The antibody Fv in this run covered a mostly helical patch on a bacterial Peptidase M15A C-terminal domain-containing protein, where aromatic and aliphatic side chains lay among charged ones and a short loop ran alongside. Nothing was measured at the bench: the structures were computed, and so was every effect described here.

The target sequence was: MILKEGVRTLGVSRELIIAFIIVNEVFRYFDYQFVVTSITDSKHSYKSLHYSGNAFDLRTRHIKDSKIIETIVNVIKERLGKDYDVVLEPDHIHIEYQPVF

The starting design was: VH: QVQLLESGAELARPGASVKLSCKASGYTFTSSRNQWVRQRPGQGLEWIGAIYMDSGDARYSQKFKGKATLTADTSSSTASMQLSSLASEDSAVYYCARRDHVNVYWGQGTSVTVSS VL: DIQMTQSPSSLSASLGGKVTITCKANQDIINLLAWYQHKPGKGPRLLIYYHNYLQSGISSRFSGSGSGRDYSFSISNLEPEDAATYYCLQDDYDLSTFGGGTKLEIK

Here is the predicted structure of the unmutated complex.
């Protein structure tokens, strides 16, 4: 796992640390660098305003095959389970801890 | 297109060492992992070990610790395996494989024959 | 090292039929499993990675399934060229382990 310059880790939840570990294993399996490009408090979305949660973005630009990106997204969703939102964006994957009570 | 060229057949005496090589072409400089596998006559495939080409970090199955030594030369894109203290049970076909993400490329196999 | 128990060791099936091969790990391998075809005089050929993803250029007649410790591999609409030995591989970034193999004969 590589943190892009300027990425802060202060206040990262246990659930986000678990996500880092799992996502790192997925990226090691696919032989791509796992690069965290931002770590954000998930309070910006309406749903996130009601829960204490964290989010992060990871880089996809170094992965040229869009089918492989799609496969990685599906594997991450399967491994993290229903308490995490995994969203593919044009140049990154957004992952957010969104527990369902 | 990635192609792997393995070194030629080896004939060795018991107790000797041999060094097998596996050279890739068509690779861009990215992370990759080179694996070694053998098949003894009438037996299944056995995983020997792997090396990360960039770091030179190597992993060995327990059976091959002390038998196999893996090295990598990133400038020539060549992975090598030295087999030491050869015995008759080391007579086999040895395959190298280079993993480029989900794509795995296999060499043609190198025959090693250990005879007295 | 993880141990993989592959069954059966050999089987025979008719053209156009379907076969299923199983692998059982001695611990949870979290879907880190590949399926290989091996024919004499050739290098192994990757068919399926991450337990059920079909490799590019491989026929959809091949399929994988399973989770945890228990995994299955199937070939449908058997063709003469499917005669080979098939292996599961616990396919990890650290260590890997082959199953014992299944020799498939086509009748």
């Amino acid at each position: 796992m590589i943190l892009k310059e300027g990425v802060r880790t202060l206040g990262v939840s246990r659930e986000l640390i678990i996500a880092f570990i799992i996502v790192n294993e997925v990226f090691r399996y696919f032989d791509y660098q796992f690069v965290v490009t931002s770590i954000t408090d998930s309070k910006h979305s309406y749903k996130s305003l009601h829960y204490s949660g964290n989010a992060f973005d990871l880089r996809t630009r170094h992965i040229k095959d869009s089918k492989i990106i799609e496969t990685i997204v599906n594997v991450i969703k399967e491994r993290l389970g229903k308490d995490y939102d995994v969203v593919l964006e044009p140049d990154h994957i957004h992952i957010e801890y969104q527990p369902v009570f | 297109q990635v192609q792997l060229l393995e070194s030629g057949a080896e004939l060795a005496r018991p107790g000797a060492s041999v060094k097998l090589s596996c050279k890739a072409s068509g690779y861009t400089f990215t992370s990759s992992r080179n694996q070694w596998v053998r098949q003894r006559p009438g037996q299944g495939l056995e995983w020997i070990g792997a090396i990360y080409m960039d770091s030179g970090d190597a992993r060995y199955s327990q059976k091959f610790k002390g038998k196999a030594t893996l090295t990598a030369d990133t400038s020539s894109s060549t992975a090598s395996m030295q087999l030491s203290s050869l015995a008759s049970e080391d007579s086999a076909v040895y395959y190298c494989a280079r993993r480029d993400h989900v794509n795995v490329y296999w060499g043609q196999g190198t025959s090693v024959t250990v005879s007295s | 090292d993880i141990q993989m128990t592959q069954s059966p060791s050999s089987l025979s099936a008719s053209l156009g039929g379907k076969v299923t091969i199983t692998c059982k790990a001695n611990q949870d391998i979290i879907n880190l499993l590949a399926w290989y075809q091996h024919k004499p005089g050739k290098g192994p050929r990757l068919l399926i990675y991450y337990h059920n993803y079909l490799q590019s250029g491989i026929s959809s007649r091949f399929s994988g399934s399973g989770s945890g410790r228990d995994y299955s591999f199937s070939i449908s609409n058997l063709e003469p060229e499917d005669a080979a030995t098939y292996y599961c591989l616990q396919d990890d970034y650290d260590l890997s382990t082959f199953g014992g193999g299944t020799k498939l004969e086509i009748k």

Numbering runs sequentially along each chain; antibody residues carry VH or VL, and all others belong to the target. The patch comprised Arg28 to Phe30 on one helical stretch, Asp31 and Tyr32 in the loop, and a second helical stretch from Ile68 to Arg79. Each mutant was built on, and compared with, the best design up to that point, the working design.

The first mutant was VL Asp91Trp, in CDR-L3, where the aspartate had hydrogen-bonded to Tyr29. The prediction was weaker binding. The tryptophan only grazed Tyr29, and VH Arg99 stopped packing against that ring, so a bulky indole was probably a poor substitute for a small hydrogen-bond acceptor.

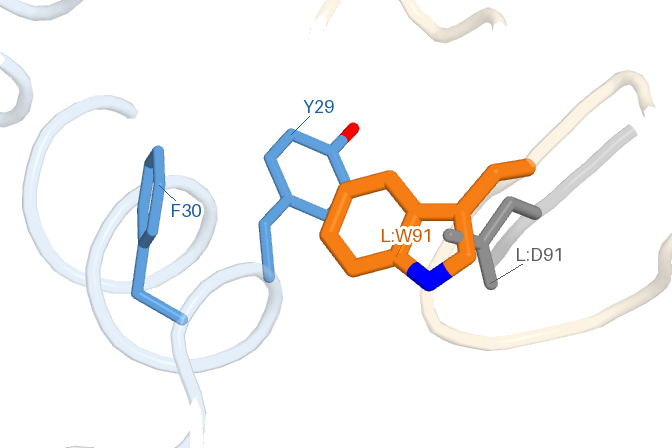
VL Asp91Trp beside target Tyr29 and Phe30, with the old side chain gray, the new one orange and target residues blue. Throughout, dashed lines are the polar contacts of just the one model drawn; only those that persist from model to model count as bonds in the text.

VL Asn52Lys changed a CDR-L2 residue that had made no steady contact with the target. Against the working design, it computed as positive for binding and was carried forward. The lysine formed a salt bridge with Glu78, plausibly because it had both the reach and the charge that asparagine lacked. Nearby, VL Tyr49 gained packing on Tyr29 and Thr71 and VL Tyr50 a hydrogen bond to Arg79, while an unfavorable approach of VH Arg59 to Arg28 disappeared.

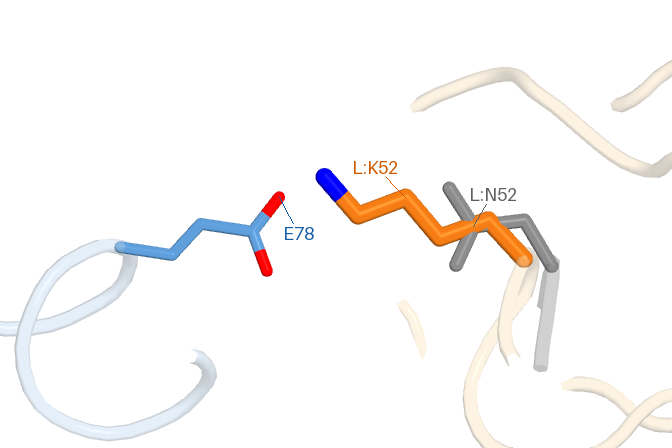
VL Asn52Lys with target Glu78.

VL Ile30Thr replaced a CDR-L1 side chain that had brushed Glu25 and Arg79. Modelled engagement was comparable to that of the working design, which was kept. The threonine still brushed Arg79, suggesting a peripheral position with little to lose.

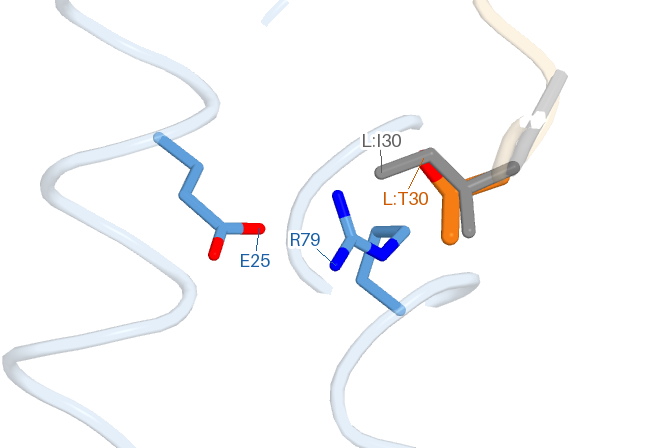
VL Ile30Thr near target Glu25 and Arg79.

In VL Leu32Glu, the original CDR-L1 leucine had rested against Tyr29. With glutamate there, predicted binding stayed put, and the mutation was not adopted. The glutamate also lay against Tyr29, so that contact apparently did not require a purely hydrophobic residue. VL Ile30 gained packing on Arg79, while VH Arg99 and VL Tyr49 lost some of theirs.

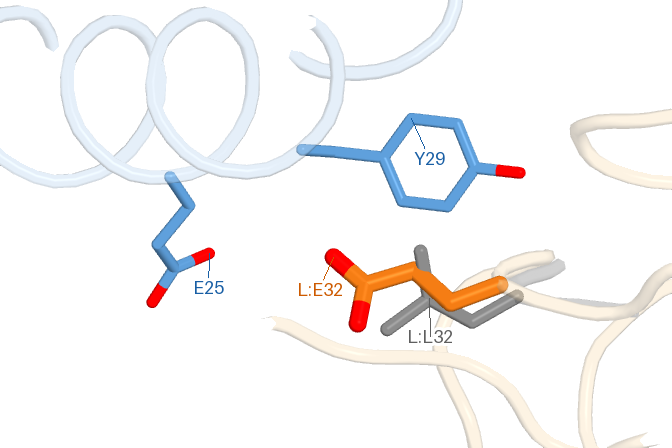
VL Leu32Glu with target Glu25 and Tyr29.

VH Arg99Gly removed a CDR-H3 side chain that had lain against Tyr29 and hydrogen-bonded to its backbone. This weakened predicted binding greatly. The glycine merely skimmed Asp31, and VH His101 lost its backbone hydrogen bonds to Phe30 and Asp31 and its packing on Tyr32. New contacts from VH His101 to Tyr29 and from VH Asn103 to the Phe30 backbone did not compensate. The arginine may have helped hold the loop in register.

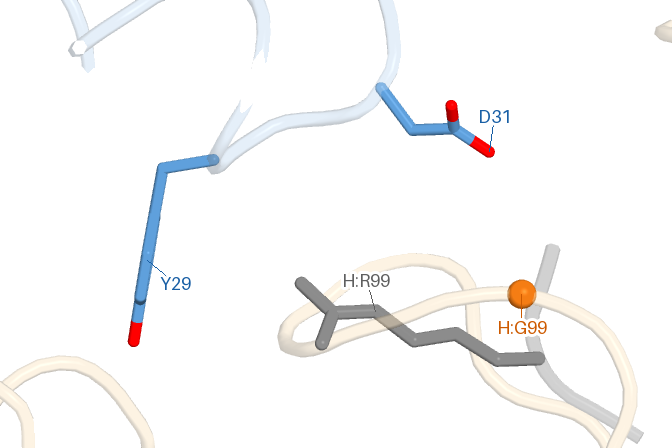
VH Arg99Gly with target Tyr29 and Asp31.

VL Tyr53His altered the CDR-L2 ring that had covered Thr71, Asn74 and Val75. The computed outcome was strongly negative for binding. The histidine scarcely reached Thr71 and the pose shifted. VH Arg99 gained a hydrogen bond to Tyr29, but VL Tyr49 lost its packing on Tyr29 and Phe30, and VL Tyr50 its backbone hydrogen bond to Tyr29. The smaller, more polar ring probably covered this helix face too poorly.

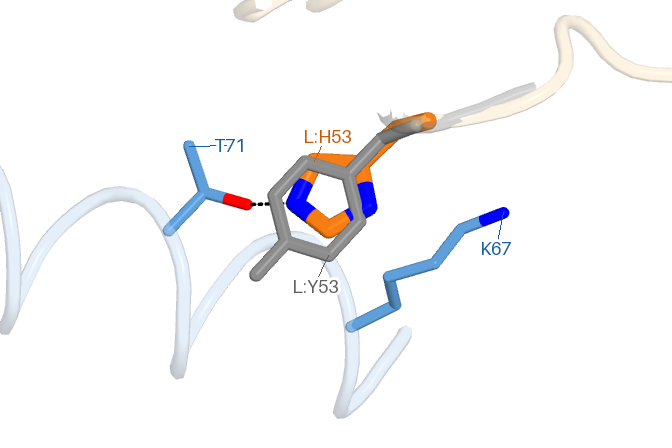
VL Tyr53His with target Lys67 and Thr71, the earlier binder superposed on the new pose.

The next mutant was VH His101Ala + VL Ile30Phe + VL Leu32Tyr. The histidine had bonded to the backbone of Phe30 and Asp31 and leaned on Tyr32, the isoleucine had brushed Glu25 and Arg79, and the leucine had met Tyr29. Predicted engagement was reduced. The alanine kept only the Tyr32 contact, and the phenylalanine grazed Arg79. The new tyrosine lay on Tyr29 and hydrogen-bonded to Arg79, while VL Tyr50 lost its own bond to that arginine. Losing the histidine's hydrogen bonds was a plausible cost, though no mutation was isolated.

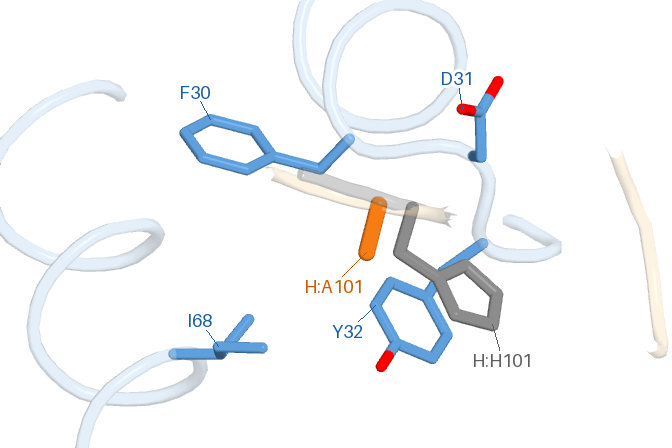
VH His101Ala with target Phe30, Asp31, Tyr32 and Ile68.

VL Ile30Val shortened the side chain that had skirted Glu25 and Arg79. Modelled binding stayed where it was, and so did the working design. Like threonine, valine just reached Arg79, again suggesting that little depended on this contact.

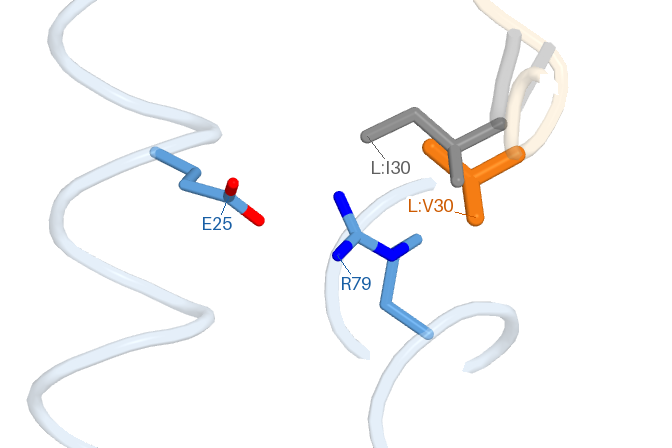
VL Ile30Val near target Glu25 and Arg79.

VL Tyr53Trp enlarged the ring lying across Thr71, Asn74 and Val75. The effect was to weaken predicted binding. The tryptophan kept Thr71 and Asn74 but not Val75. Since histidine had also lost Val75, tyrosine seemed to have the shape best suited to spanning this surface.

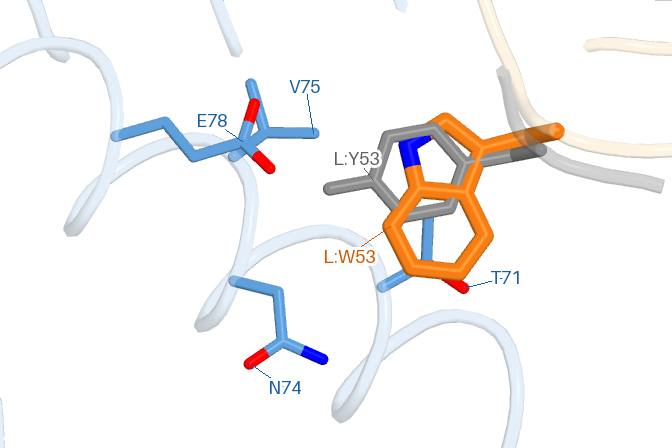
VL Tyr53Trp with target Thr71, Asn74, Val75 and Glu78.

In VH Ser31Lys + VL Tyr50Phe + VL Asp91Pro, the CDR-H1 serine had grazed Asp31 and the aspartate had hydrogen-bonded to Tyr29. The CDR-L2 tyrosine had packed against Tyr29 and Val75, with a backbone hydrogen bond to Tyr29 and another bond to Arg79. The combination computed as strongly negative for binding. The lysine only skimmed Asp31 and Gln33, the phenylalanine lay against Tyr29, Phe30 and Val75, and the proline against Tyr29. These positions had lost their hydrogen bonds, and extra packing, even with a new bond from VH Arg99 to Tyr29, apparently could not replace them. The individual contributions remained unresolved.

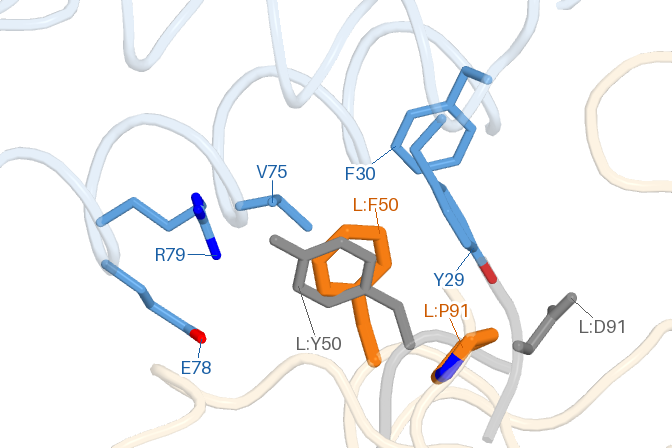
VL Tyr50Phe and VL Asp91Pro with target Tyr29, Phe30, Val75, Glu78 and Arg79.

VH Arg99Leu put a branched hydrophobe in place of the arginine that had contacted the ring and backbone of Tyr29. Predicted engagement was greatly reduced. The complex could not be placed reliably, so there were no contacts to interpret, although leucine, like glycine, has no side-chain donor for that backbone.

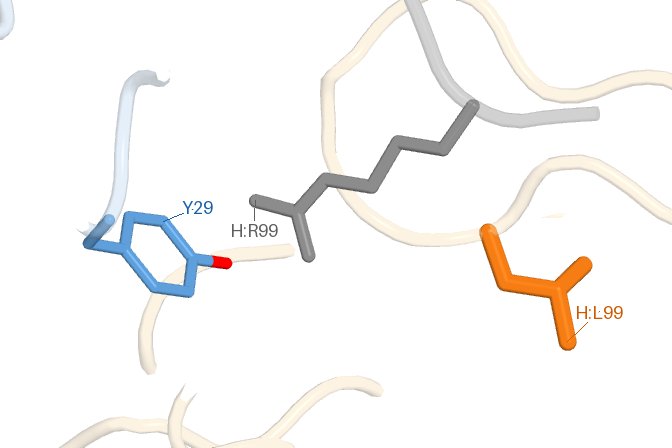
VH Arg99Leu with target Tyr29, the mutant superposed on the working design's pose.

VH His101Leu + VL Tyr50His + VL His51Arg changed residues that had engaged, respectively, the stretch from Phe30 to Tyr32; Tyr29, Val75 and Arg79; and Glu78, through a hydrogen bond. Predicted binding went down steeply. No trustworthy pose emerged, and the loss could not be assigned to any one mutation.

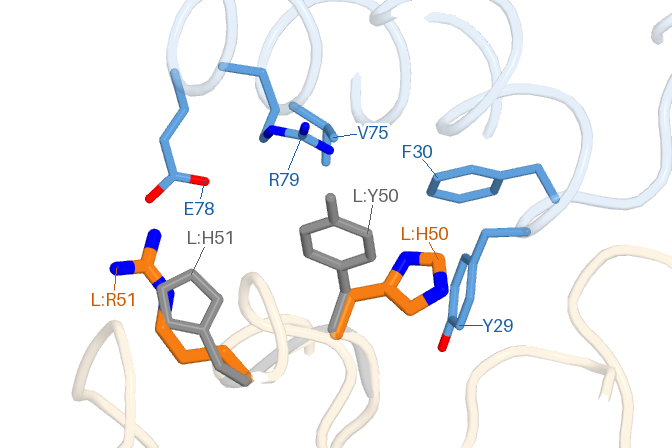
VL Tyr50His and VL His51Arg with target Tyr29, Phe30, Val75, Glu78 and Arg79, the mutant superposed on the working design's pose.

In VL Leu32Trp + VL Tyr53His + VL Tyr93Asp, the leucine had touched Tyr29, VL Tyr53 had spanned Thr71, Asn74 and Val75, and VL Tyr93, in CDR-L3, had both packed against and hydrogen-bonded to Arg28. Together they greatly weakened modelled binding. The pose was too uncertain to read. VL Tyr53His had been very costly alone and may have been enough to explain this.

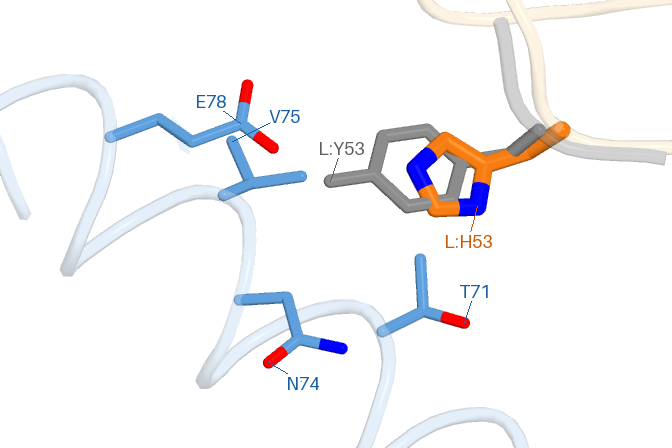
VL Tyr53His with target Thr71, Asn74, Val75 and Glu78.

VH Tyr52Phe + VH Asn103Thr + VL Leu32Lys combined two positions without steady target contacts, in CDR-H2 and CDR-H3, with the leucine against Tyr29. The computed outcome was positive for binding, and this became the working design. Neither new VH residue made steady contact, and the lysine lay against Tyr29. VL Ile30 gained packing on Arg79, while VH Arg99 and VL Tyr49 lost theirs on Tyr29. Similar shifts had accompanied VL Leu32Glu without benefit, so the contacts did not explain the gain, and no single mutation could be credited.

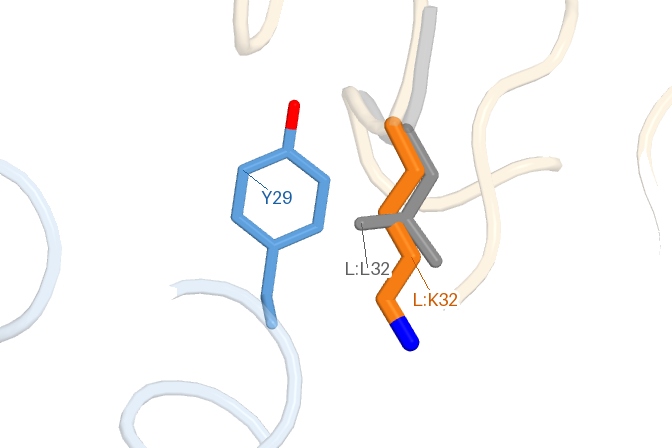
VL Leu32Lys with target Tyr29.

VH Arg99Val + VL Lys32Ser + VL Tyr93Arg replaced the arginine bonded to the Tyr29 backbone, the lysine against its ring and the tyrosine holding Arg28. Predicted engagement was comparable to that of the working design, which was retained. The valine made no steady contact, the serine grazed Tyr29, and VL Asp91 lost its hydrogen bond. However, the new VL Arg93 packed against Tyr29 and bonded to its backbone. It may have taken over from VH Arg99, which would explain why losing that arginine was tolerated here but not with glycine or leucine.

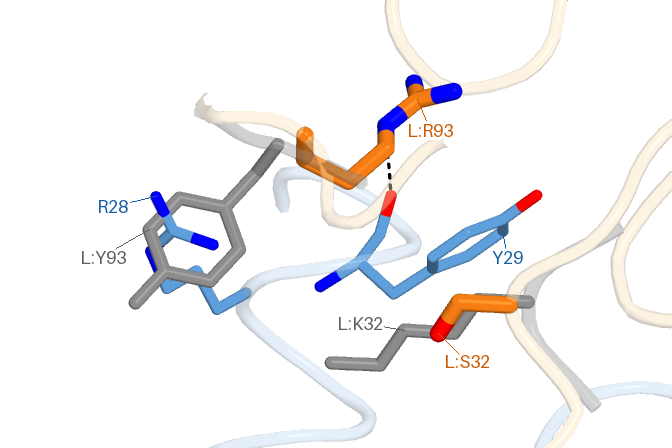
VL Tyr93Arg and VL Lys32Ser with target Arg28 and Tyr29.

The best design overall carried VL Asn52Lys + VH Tyr52Phe + VH Asn103Thr + VL Leu32Lys. It was predicted to bind far better than the start, with moderate confidence in the modelled interface.

Its sequence was: VH: QVQLLESGAELARPGASVKLSCKASGYTFTSSRNQWVRQRPGQGLEWIGAIFMDSGDARYSQKFKGKATLTADTSSSTASMQLSSLASEDSAVYYCARRDHVTVYWGQGTSVTVSS VL: DIQMTQSPSSLSASLGGKVTITCKANQDIINKLAWYQHKPGKGPRLLIYYHKYLQSGISSRFSGSGSGRDYSFSISNLEPEDAATYYCLQDDYDLSTFGGGTKLEIK

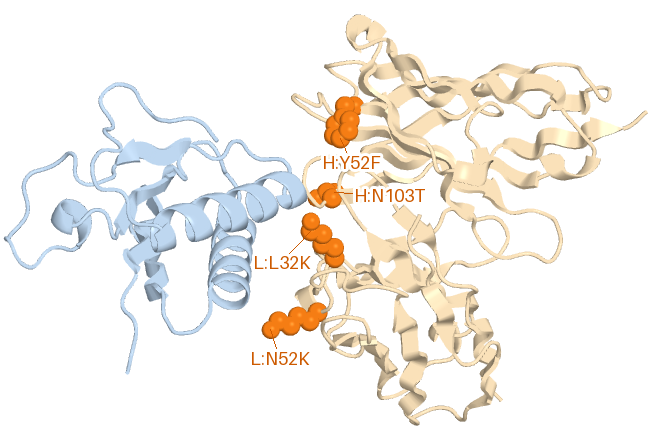
The final complex, with the target pale blue, the binder pale orange and side chains that differ from the start as orange spheres.

Taken together, the predictions favored a binder that surrounded Tyr29 with both packing and hydrogen bonds: tyrosine at VL 50, a small acceptor such as aspartate at VL 91, and an arginine reaching the backbone, from VH 99 or possibly VL 93. On the second helical stretch they favored lysine at VL 52 to pair with Glu78 and tyrosine at VL 53 across Thr71 and Val75. Histidine at VH 101, bonded to the backbone of Phe30 and Asp31, and tyrosine at VL 93, against Arg28, also carried the interface, though neither was tested alone. VL 30 accepted smaller side chains, and VL 32 accepted either charge. The changes to avoid were tryptophan at VL 91, a smaller or larger ring at VL 53, removing VH Arg99 without a replacement donor, and trading hydrogen bonds for packing alone.